Engineer: The target is a DUF192 domain-containing protein from a Gemmatimonadota bacterium.

Target sequence: MKLLVFLLAAAAAFPFAKPNAEVRLDSGGPANSVTAATEATALVIFRGDTVRAEVANTPETRGQGLMFRDAVPDGTGMLFVFDREAQRSFWMQNTFVALDVAWIDRNFVIVDIQQMEPETTDIHDGARPAMYALEVRQGWFAEKDIRVGDRCELIFSP

Starting binder: ETVRVEITDDMTPRDIIKLLNLVLGDAEVDDKSLFTLVMALFRLDEKARKNYARRIKERIAKRNSKQARVIKDDLDDIIEESQ

Co-folded model of the target and the binder:
Amino acid sequence: MKLLVFLLAAAAAFPFAKPNAEVRLDSGGPANSVTAATEATALVIFRGDTVRAEVANTPETRGQGLMFRDAVPDGTGMLFVFDREAQRSFWMQNTFVALDVAWIDRNFVIVDIQQMEPETTDIHDGARPAMYALEVRQGWFAEKDIRVGDRCELIFSP
Amino acid sequence: ETVRVEITDDMTPRDIIKLLNLVLGDAEVDDKSLFTLVMALFRLDEKARKNYARRIKERIAKRNSKQARVIKDDLDDIIEESQ
């Protein structure tokens, strides 16, 4: 129920802040809140580079995305999983961290990459239909020389 | 007149429903506030969530902005959420 609030507070994956209680969801410690320990995750692998991603595979988690996060550390991100390949669009409402998004087709090939600026409401439409999308810190794909046409492997947690 | 919507973490489902009913009346709501309301639907039980999702979709049916299109897609996801 207060999922949205805890995701909002959690930059640190610290979901259930009570008022004024000292937040044990500290982004300085291992930001491995109890709630984050139970969330779906996946590895997204590009040759030798891996993203440890939270999985957004419901209307709620896809809508929430990475809103209200204080940071998206290198090598982490969010993998959006859809039930069919289709036009997928993103915006940065309530999203404070600059992100890159890669649209990935059903064959695990990146079909588009765009850069998204914090708190903007411009709609980012993928250039081609996608089955998945991966959000990471802005610049990460370029730093790893990951490009449109590259193929990834997805490994979901059991 | 355009209404801006903010949802806080200490609002109850009852508070959210009051706000939804106000907005579904005659208030004009911009696309940012609409998305905020759509995300607030997840704080309601499934039956209420789908009911309000349908009502919001009907109210914004004629909006043509890109943001409205995305919001309608999100509402469809909620309405069609099965089981």
């Amino acid at each position: 129920m207060k999922l949205l609030v805890f995701l909002l507070a959690a930059a640190a994956a610290f979901p259930f802040a009570k008022p004024n209680a000292e937040v044990r969801l500290d982004s300085g410690g291992p930001a491995n809140s109890v709630t984050a320990a139970t969330e779906a995750t996946a590895l997204v692998i590009f040759r030798g580079d891996t993203v440890r991603a939270e999985v957004a595979n419901t209307p709620e988690t896809r809508g929430q995305g990475l809103m209200f996060r204080d940071a998206v550390p290198d090598g982490t991100g969010m993998l959006f999983v859809f039930d069919r390949e289709a036009q997928r669009s993103f915006w940065m409402q309530n999203t404070f961290v600059a992100l890159d998004v890669a649209w990935i087709d059903r064959n695990f090939v990146i079909v588009d990459i765009q850069q998204m600026e914090p708190e903007t409401t411009d709609i980012h439409d993928g250039a081609r239909p996608a089955m998945y999308a991966l959000e990471v810190r802005q610049g990460w794909f370029a730093e790893k020389d990951i490009r449109v046409g590259d193929r990834c492997e997805l490994i979901f947690s059991p | 007149e355009t209404v801006r919507v903010e949802i806080t973490d200490d609002m109850t489902p009852r508070d959210i429903i009051k706000l939804l009913n106000l907005v579904l009346g005659d208030a004009e709501v911009d696309d940012k506030s609409l998305f905020t309301l759509v995300m607030a639907l997840f704080r309601l039980d499934e039956k209420a969530r789908k009911n309000y999702a349908r009502r919001i979709k009907e109210r914004i049916a004629k909006r043509n902005s890109k943001q409205a299109r995305v919001i309608k897609d999100d509402l469809d996801d909620i309405i069609e959420e099965s089981q």

Analyst: All structures and binding changes here are computed rather than measured, reflecting how a structure prediction model rates each variant's interface.

Engineer: Round 1 puts p.Lys32Glu and p.Gln67Tyr into the starting binder. What happens?

Analyst: The modelled interaction gets weaker. Binder Lys32 originally rests against target Gln93 and Thr121, with a backbone hydrogen bond to Gln93. Binder Gln67 lies against target Trp91 and Ile123 and hydrogen-bonds to the Thr121 backbone. The charge reversal or the bulkier ring could disturb this patch, but the variant cannot be placed reliably. The starting binder remains the parent, the design that substitutions are built on.

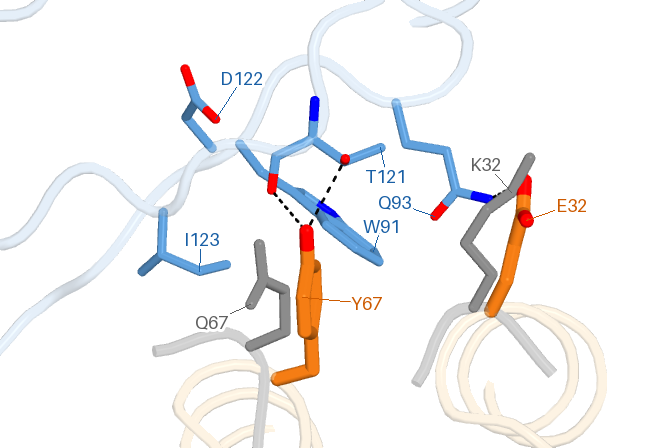
Binder p.Gln67Tyr and p.Lys32Glu near target Trp91, Gln93, Thr121 and Ile123, with old side chains gray, new ones orange and target residues blue. Only one of the repeated predictions is pictured each time, with dashes for its possible hydrogen bonds; some don't hold up in repeat predictions, and the text doesn't count them.

Engineer: How about p.Phe35Tyr with p.Lys66Tyr in round 2?

Analyst: Predicted affinity is far lower, so the parent stays. Phe35, on binder helix 2, sits against target Met67, Trp91 and Gln93, while Lys66, on binder helix 4, contacts target Ile123. An added hydroxyl may be costly to bury at position 35, but there is no dependable pose, and either substitution could be responsible.

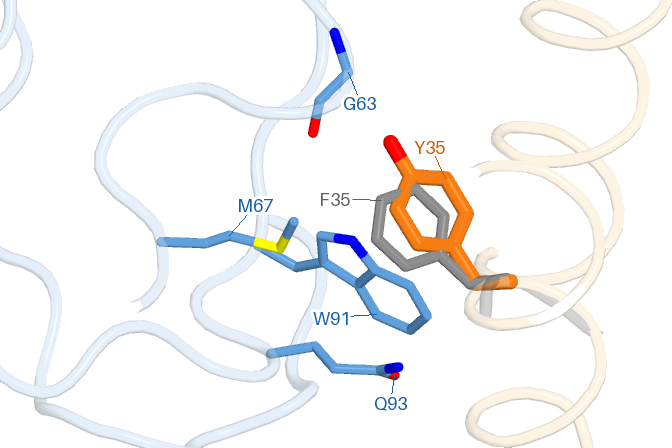
Binder p.Phe35Tyr, overlaid on the parent's pose, with target Gly63, Met67, Trp91 and Gln93.

Engineer: Round 3 tries p.Phe35Leu alone.

Analyst: It is predicted to be strongly deleterious and is dropped. Leucine is still hydrophobic, but smaller and not flat. Although the variant's placement is uncertain, the result suggests that the surface around target Met67 and Trp91 needs the broad face of an aromatic ring.

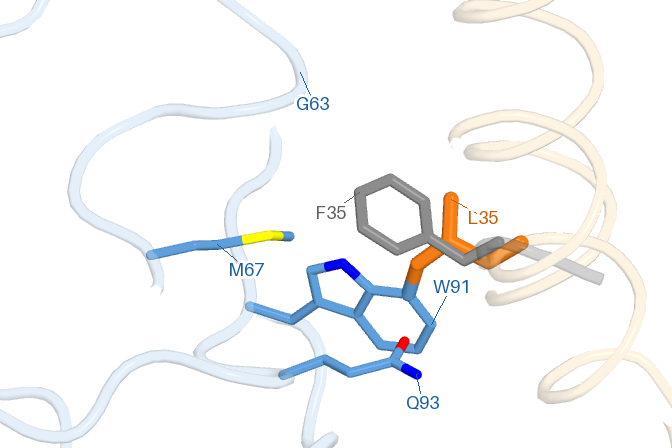
Binder p.Phe35Leu beside target Gly63, Met67, Trp91 and Gln93.

Engineer: What do p.Lys66His and p.Gln67Thr do in round 4?

Analyst: The pair is far inferior by the score, and neither is kept. In the parent, both binder residues reach target Ile123, and Gln67 also bonds to the target backbone. Shorter side chains may fall short of those partners, and threonine is less comfortable in a helix. Without a reliable pose, both ideas are inference.

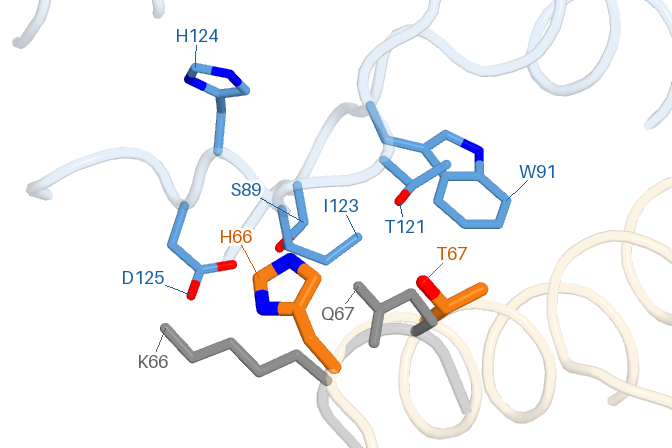
Binder p.Gln67Thr and p.Lys66His, overlaid on the parent's pose, with target Trp91, Thr121, Ile123 and Asp125.

Engineer: And p.Leu44Tyr with p.Lys66Val in round 5?

Analyst: The modelled interaction gets much weaker, leaving the parent unchanged. Binder Leu44 lies in a loop with no consistent target contact. Valine at 66 might lose lysine's reach to target Ile123 or strain helix 4, but tyrosine could also upset the binder's fold. The predicted complex is too uncertain to tell.

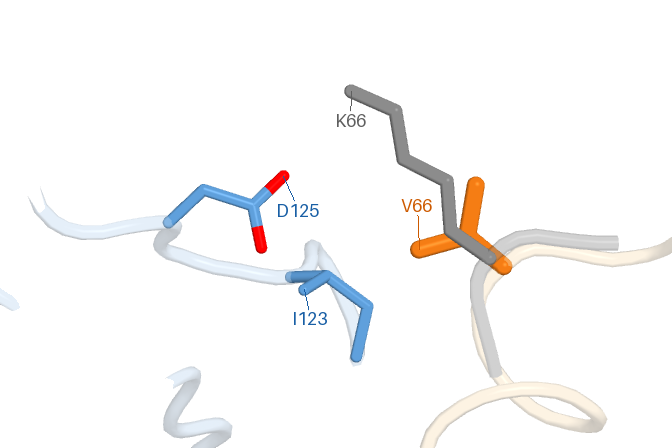
Binder p.Lys66Val, overlaid on the parent's pose, with target Ile123 and Asp125.

Engineer: Round 6 tries p.Val70Phe alone.

Analyst: Predicted affinity is higher, and this variant becomes the parent. On binder helix 4, valine touches only target Ile123, whereas phenylalanine also reaches Ser89, Phe90 and Trp91. The larger ring plausibly covers a mostly hydrophobic patch that valine leaves open. As the pose shifts, binder Phe35 gains contact with target Gly63, and binder Arg69 loses its hydrogen bond to target Ser89.

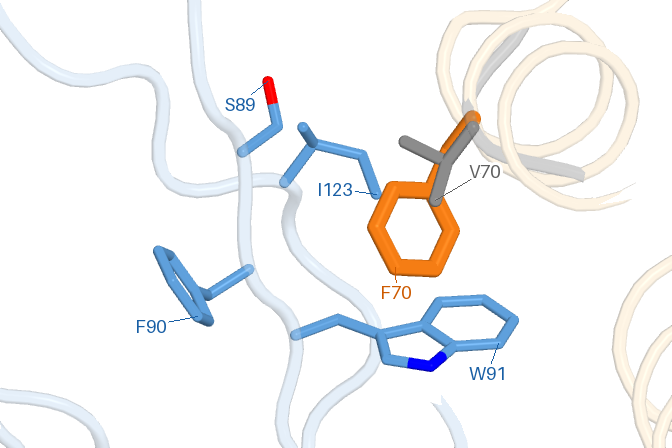
Binder p.Val70Phe with target Ser89, Phe90, Trp91 and Ile123, the old binder overlaid on the new pose.

Engineer: How about p.Leu20Ala with p.Glu81Asp in round 7?

Analyst: The pair is superior by the score, and both carry forward. Position 20, on binder helix 1, has no lasting target contact before or after. In a binder loop, Asp81 keeps glutamate's charge and its contact with target Pro59. The binder shifts, but the contacts do not explain the gain.

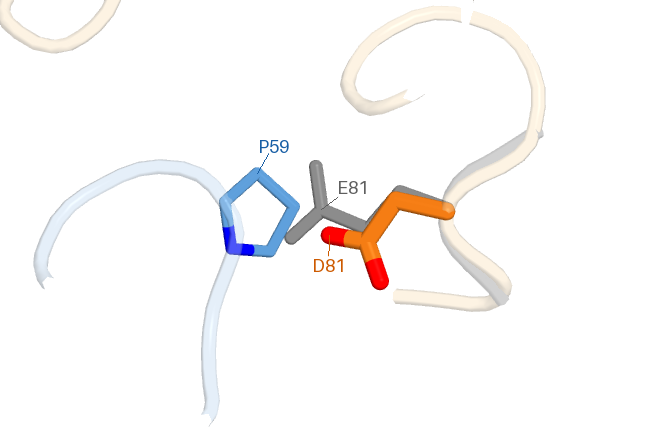
Binder p.Glu81Asp with target Pro59, the old binder overlaid on the new pose.

Engineer: Round 8 combines p.Asp15Asn and p.Phe70Arg.

Analyst: That is predicted to be severely damaging, so the parent stands. Asp15, on binder helix 1, has no regular target partner, while binder Phe70 covers target Ser89, Phe90, Trp91 and Ile123. Putting a flexible, charged side chain on that patch is the likelier cause, though it is not tested alone and the variant has no trustworthy pose.

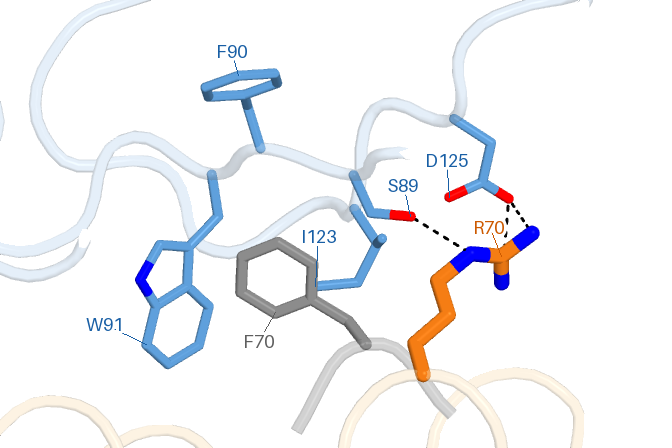
Binder p.Phe70Arg beside target Ser89, Phe90, Trp91, Ile123 and Asp125.

Engineer: What do p.Asp26Pro and p.Asp74His do in round 9?

Analyst: The modelled interaction gets stronger, and both join the parent. Neither binder aspartate has a steady target partner. In the shifted pose, Pro26 still has none, and His74, on helix 4, just grazes target Arg62 and Gly63. Proline may stiffen its loop, or shedding negative charge may help, but the credit cannot be assigned.

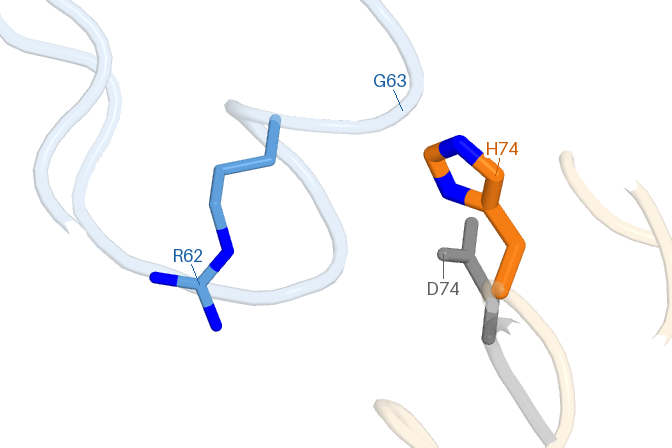
Binder p.Asp74His beside target Arg62 and Gly63.

Engineer: And p.Ile7Val in round 10?

Analyst: It is predicted to be neutral and is not adopted. The pose moves, but neither side chain at this binder loop position consistently meets the target, which fits a small trim making little difference.

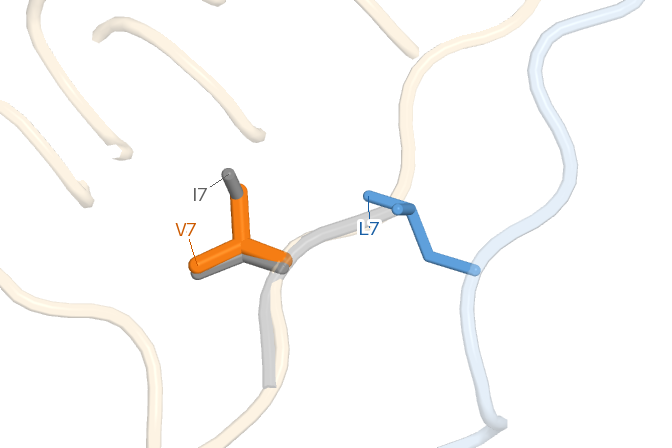
Binder p.Ile7Val with target Leu7, the old binder overlaid on the new pose.

Engineer: Round 11 combines p.Met39Ala and p.Ile78Trp.

Analyst: Predicted affinity is much lower, and the pair is discarded. Met39, on binder helix 2, lies across target Gly63 and Gln64, while Ile78, on binder helix 4, only brushes target Pro59. Glycine has no side chain, so a long partner can fill the space over it, which alanine probably cannot. Tryptophan might also crowd its neighbours. No reliable pose settles the matter.

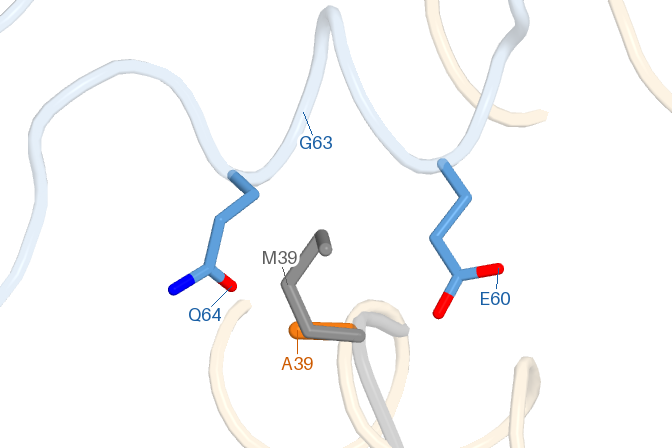
Binder p.Met39Ala, overlaid on the parent's pose, with target Glu60, Gly63 and Gln64.

Engineer: How about p.Gln67His with p.Asp77Ala in round 12?

Analyst: The variant is inferior by the score, so the parent stays. Binder His67 preserves glutamine's contacts with target Trp91, Ile123 and the Thr121 backbone. Ala77, on binder helix 4, still touches target Pro59 but gives up the salt bridge to target Arg62. That lost charge pair is a plausible cause, although the pose also shifts and binder Ile71 parts from target Trp91.

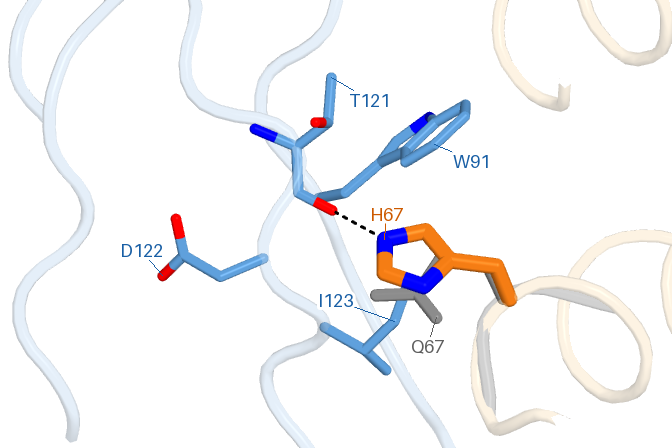
Binder p.Gln67His with target Trp91, Thr121 and Ile123, the old binder overlaid on the new pose.

Engineer: What comes of p.Ile17Asp and p.Phe42Pro in round 13?

Analyst: They are predicted to be highly deleterious and are left out. Binder Phe42 spans target Pro59 and Glu60, but in the shifted pose proline meets only Glu60, and it may distort helix 2. Binder position 17 has no stable target contact either way, yet a charge there could disrupt how helix 1 fits into the fold.

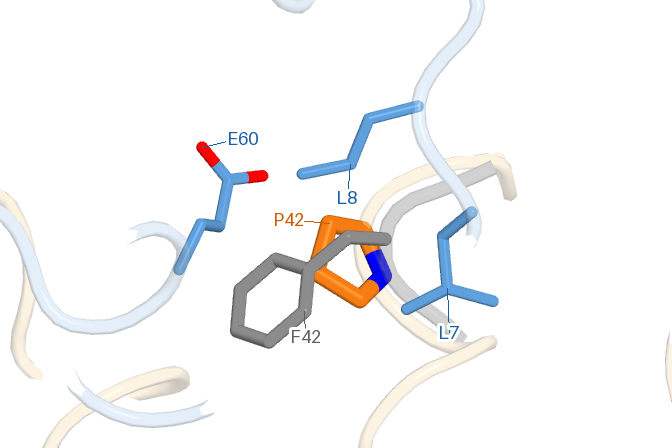
Binder p.Phe42Pro with target Leu7, Leu8 and Glu60, the old binder overlaid on the new pose.

Engineer: Round 14 pairs p.Phe70His with p.Asp73Phe.

Analyst: The pair is predicted to be tolerated, about level with the parent, which is retained. Binder His70 still lies against target Phe90, Trp91 and Ile123, and forms hydrogen bonds to Ser89 and Trp91. Phe73, on binder helix 4, skims target Gln87 and Ser89, where aspartate had no steady contact. The pose shifts, and binder Phe35 picks up target Gln93. These additions may offset having a smaller, more polar ring at 70.

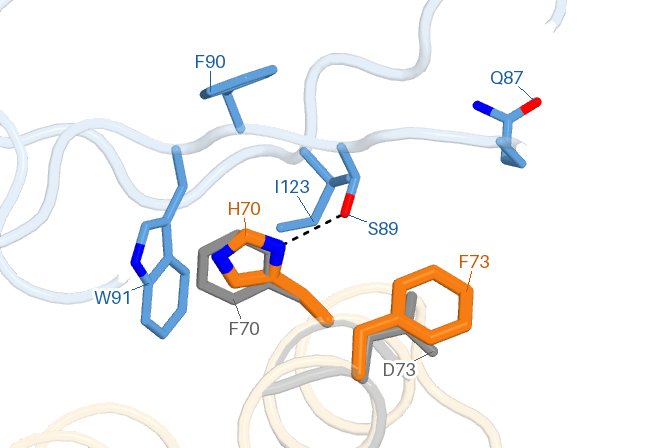
Binder p.Phe70His and p.Asp73Phe with target Gln87, Ser89, Phe90, Trp91 and Ile123, the old binder overlaid on the new pose.

Engineer: And p.Phe42Ile with p.Gln67Phe in round 15?

Analyst: The modelled interaction gets far weaker, so neither is taken up. Isoleucine may cover target Pro59 and Glu60 less well than a ring does, and a phenylalanine side chain at 67 cannot hydrogen-bond to the backbone of target Thr121. Either could matter, and the variant's position is unresolved.

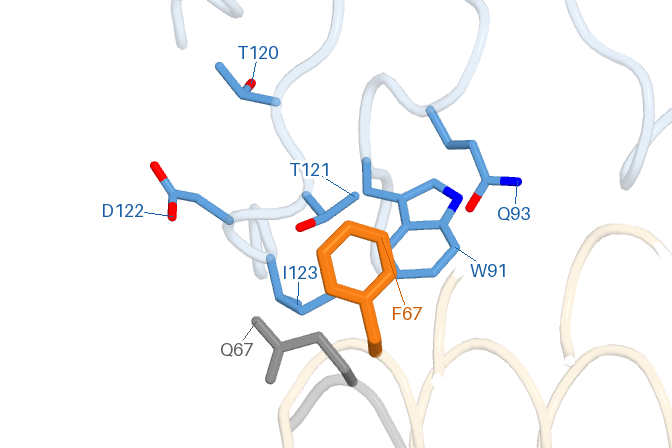
Binder p.Gln67Phe, overlaid on the parent's pose, with target Trp91, Gln93, Thr121 and Ile123.

Engineer: What do p.Met39Asn and p.Phe42Leu do in round 16?

Analyst: The result is far inferior by the score, and the parent holds. Binder Leu42 keeps both target Pro59 and Glu60, but binder Asn39 retains only target Gly63, losing Gln64. With the shift in pose, binder Phe35 leaves target Gly63 and binder Ile71 leaves target Trp91. As in round 11, shortening residue 39 may loosen the interface, though again it is not changed alone.

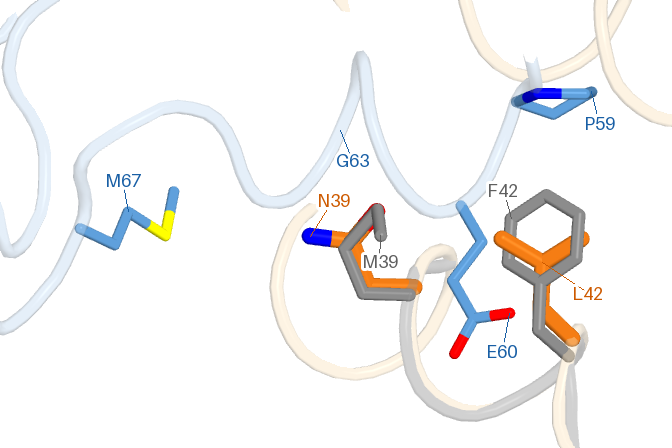
Binder p.Met39Asn and p.Phe42Leu with target Pro59, Glu60, Gly63 and Met67, the old binder overlaid on the new pose.

Engineer: Round 17 combines p.Asp31Glu and p.Phe35Pro.

Analyst: Predicted affinity is far lower, and both are rejected. The binder adopts a different pose. Its Asp31 touches target Trp91 in the parent, but Glu31 finds no steady partner. Binder Pro35 keeps target Trp91 and loses Gly63. Round 3 suggests that removing this ring is costly in itself, and proline may also bend helix 2.

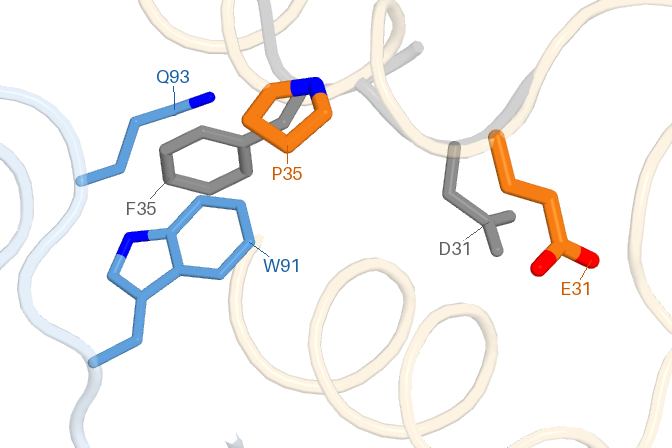
Binder p.Phe35Pro and p.Asp31Glu with target Trp91 and Gln93, the old binder overlaid on the new pose.

Engineer: Which design is best overall?

Analyst: The round 9 design, carrying p.Leu20Ala, p.Asp26Pro, p.Val70Phe, p.Asp74His and p.Glu81Asp. It is far superior to the start by the score, and its interface is confidently predicted.

Final binder: ETVRVEITDDMTPRDIIKLANLVLGPAEVDDKSLFTLVMALFRLDEKARKNYARRIKERIAKRNSKQARFIKDHLDDIIEDSQ

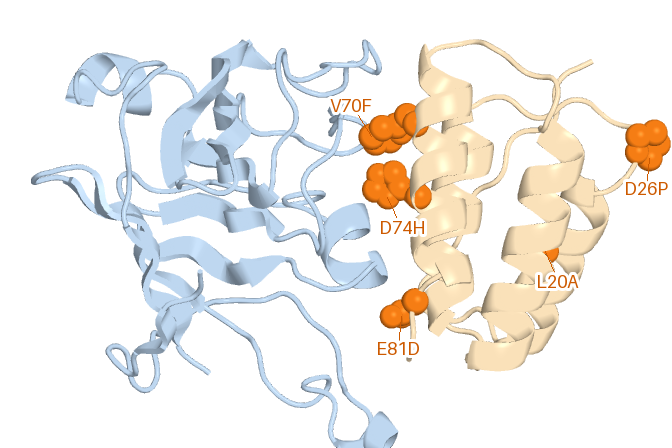
The whole final complex, with the target pale blue, the binder pale orange and side chains that differ from the start as orange spheres.

Engineer: What does this target want from a binder?

Analyst: The predictions favor aromatic rings at binder positions 35 and 70, both against target Trp91. Single substitutions support phenylalanine at each, and histidine at 70 is tolerated alongside Phe73.

The remaining preferences are less certain because they come from paired substitutions. Along the target helix, they point to a long, nonpolar binder Met39 over Gly63 and Gln64, a ring at binder 42 against Pro59 and Glu60, and an acidic binder Asp77 facing Arg62. At the target loops, they favor binder Lys32 by Gln93, binder Lys66 reaching Ile123 and Asp125, and a hydrogen-bonding side chain at binder 67 for the Thr121 backbone. The final model also pairs binder Thr36 with target Gln93 and binder Arg69 with target Asp125, though neither position is varied.

The predictions argue against losing the ring at 35 and, more tentatively, against arginine at 70, short side chains at 39, bulky aromatics at 67 and proline in helix 2.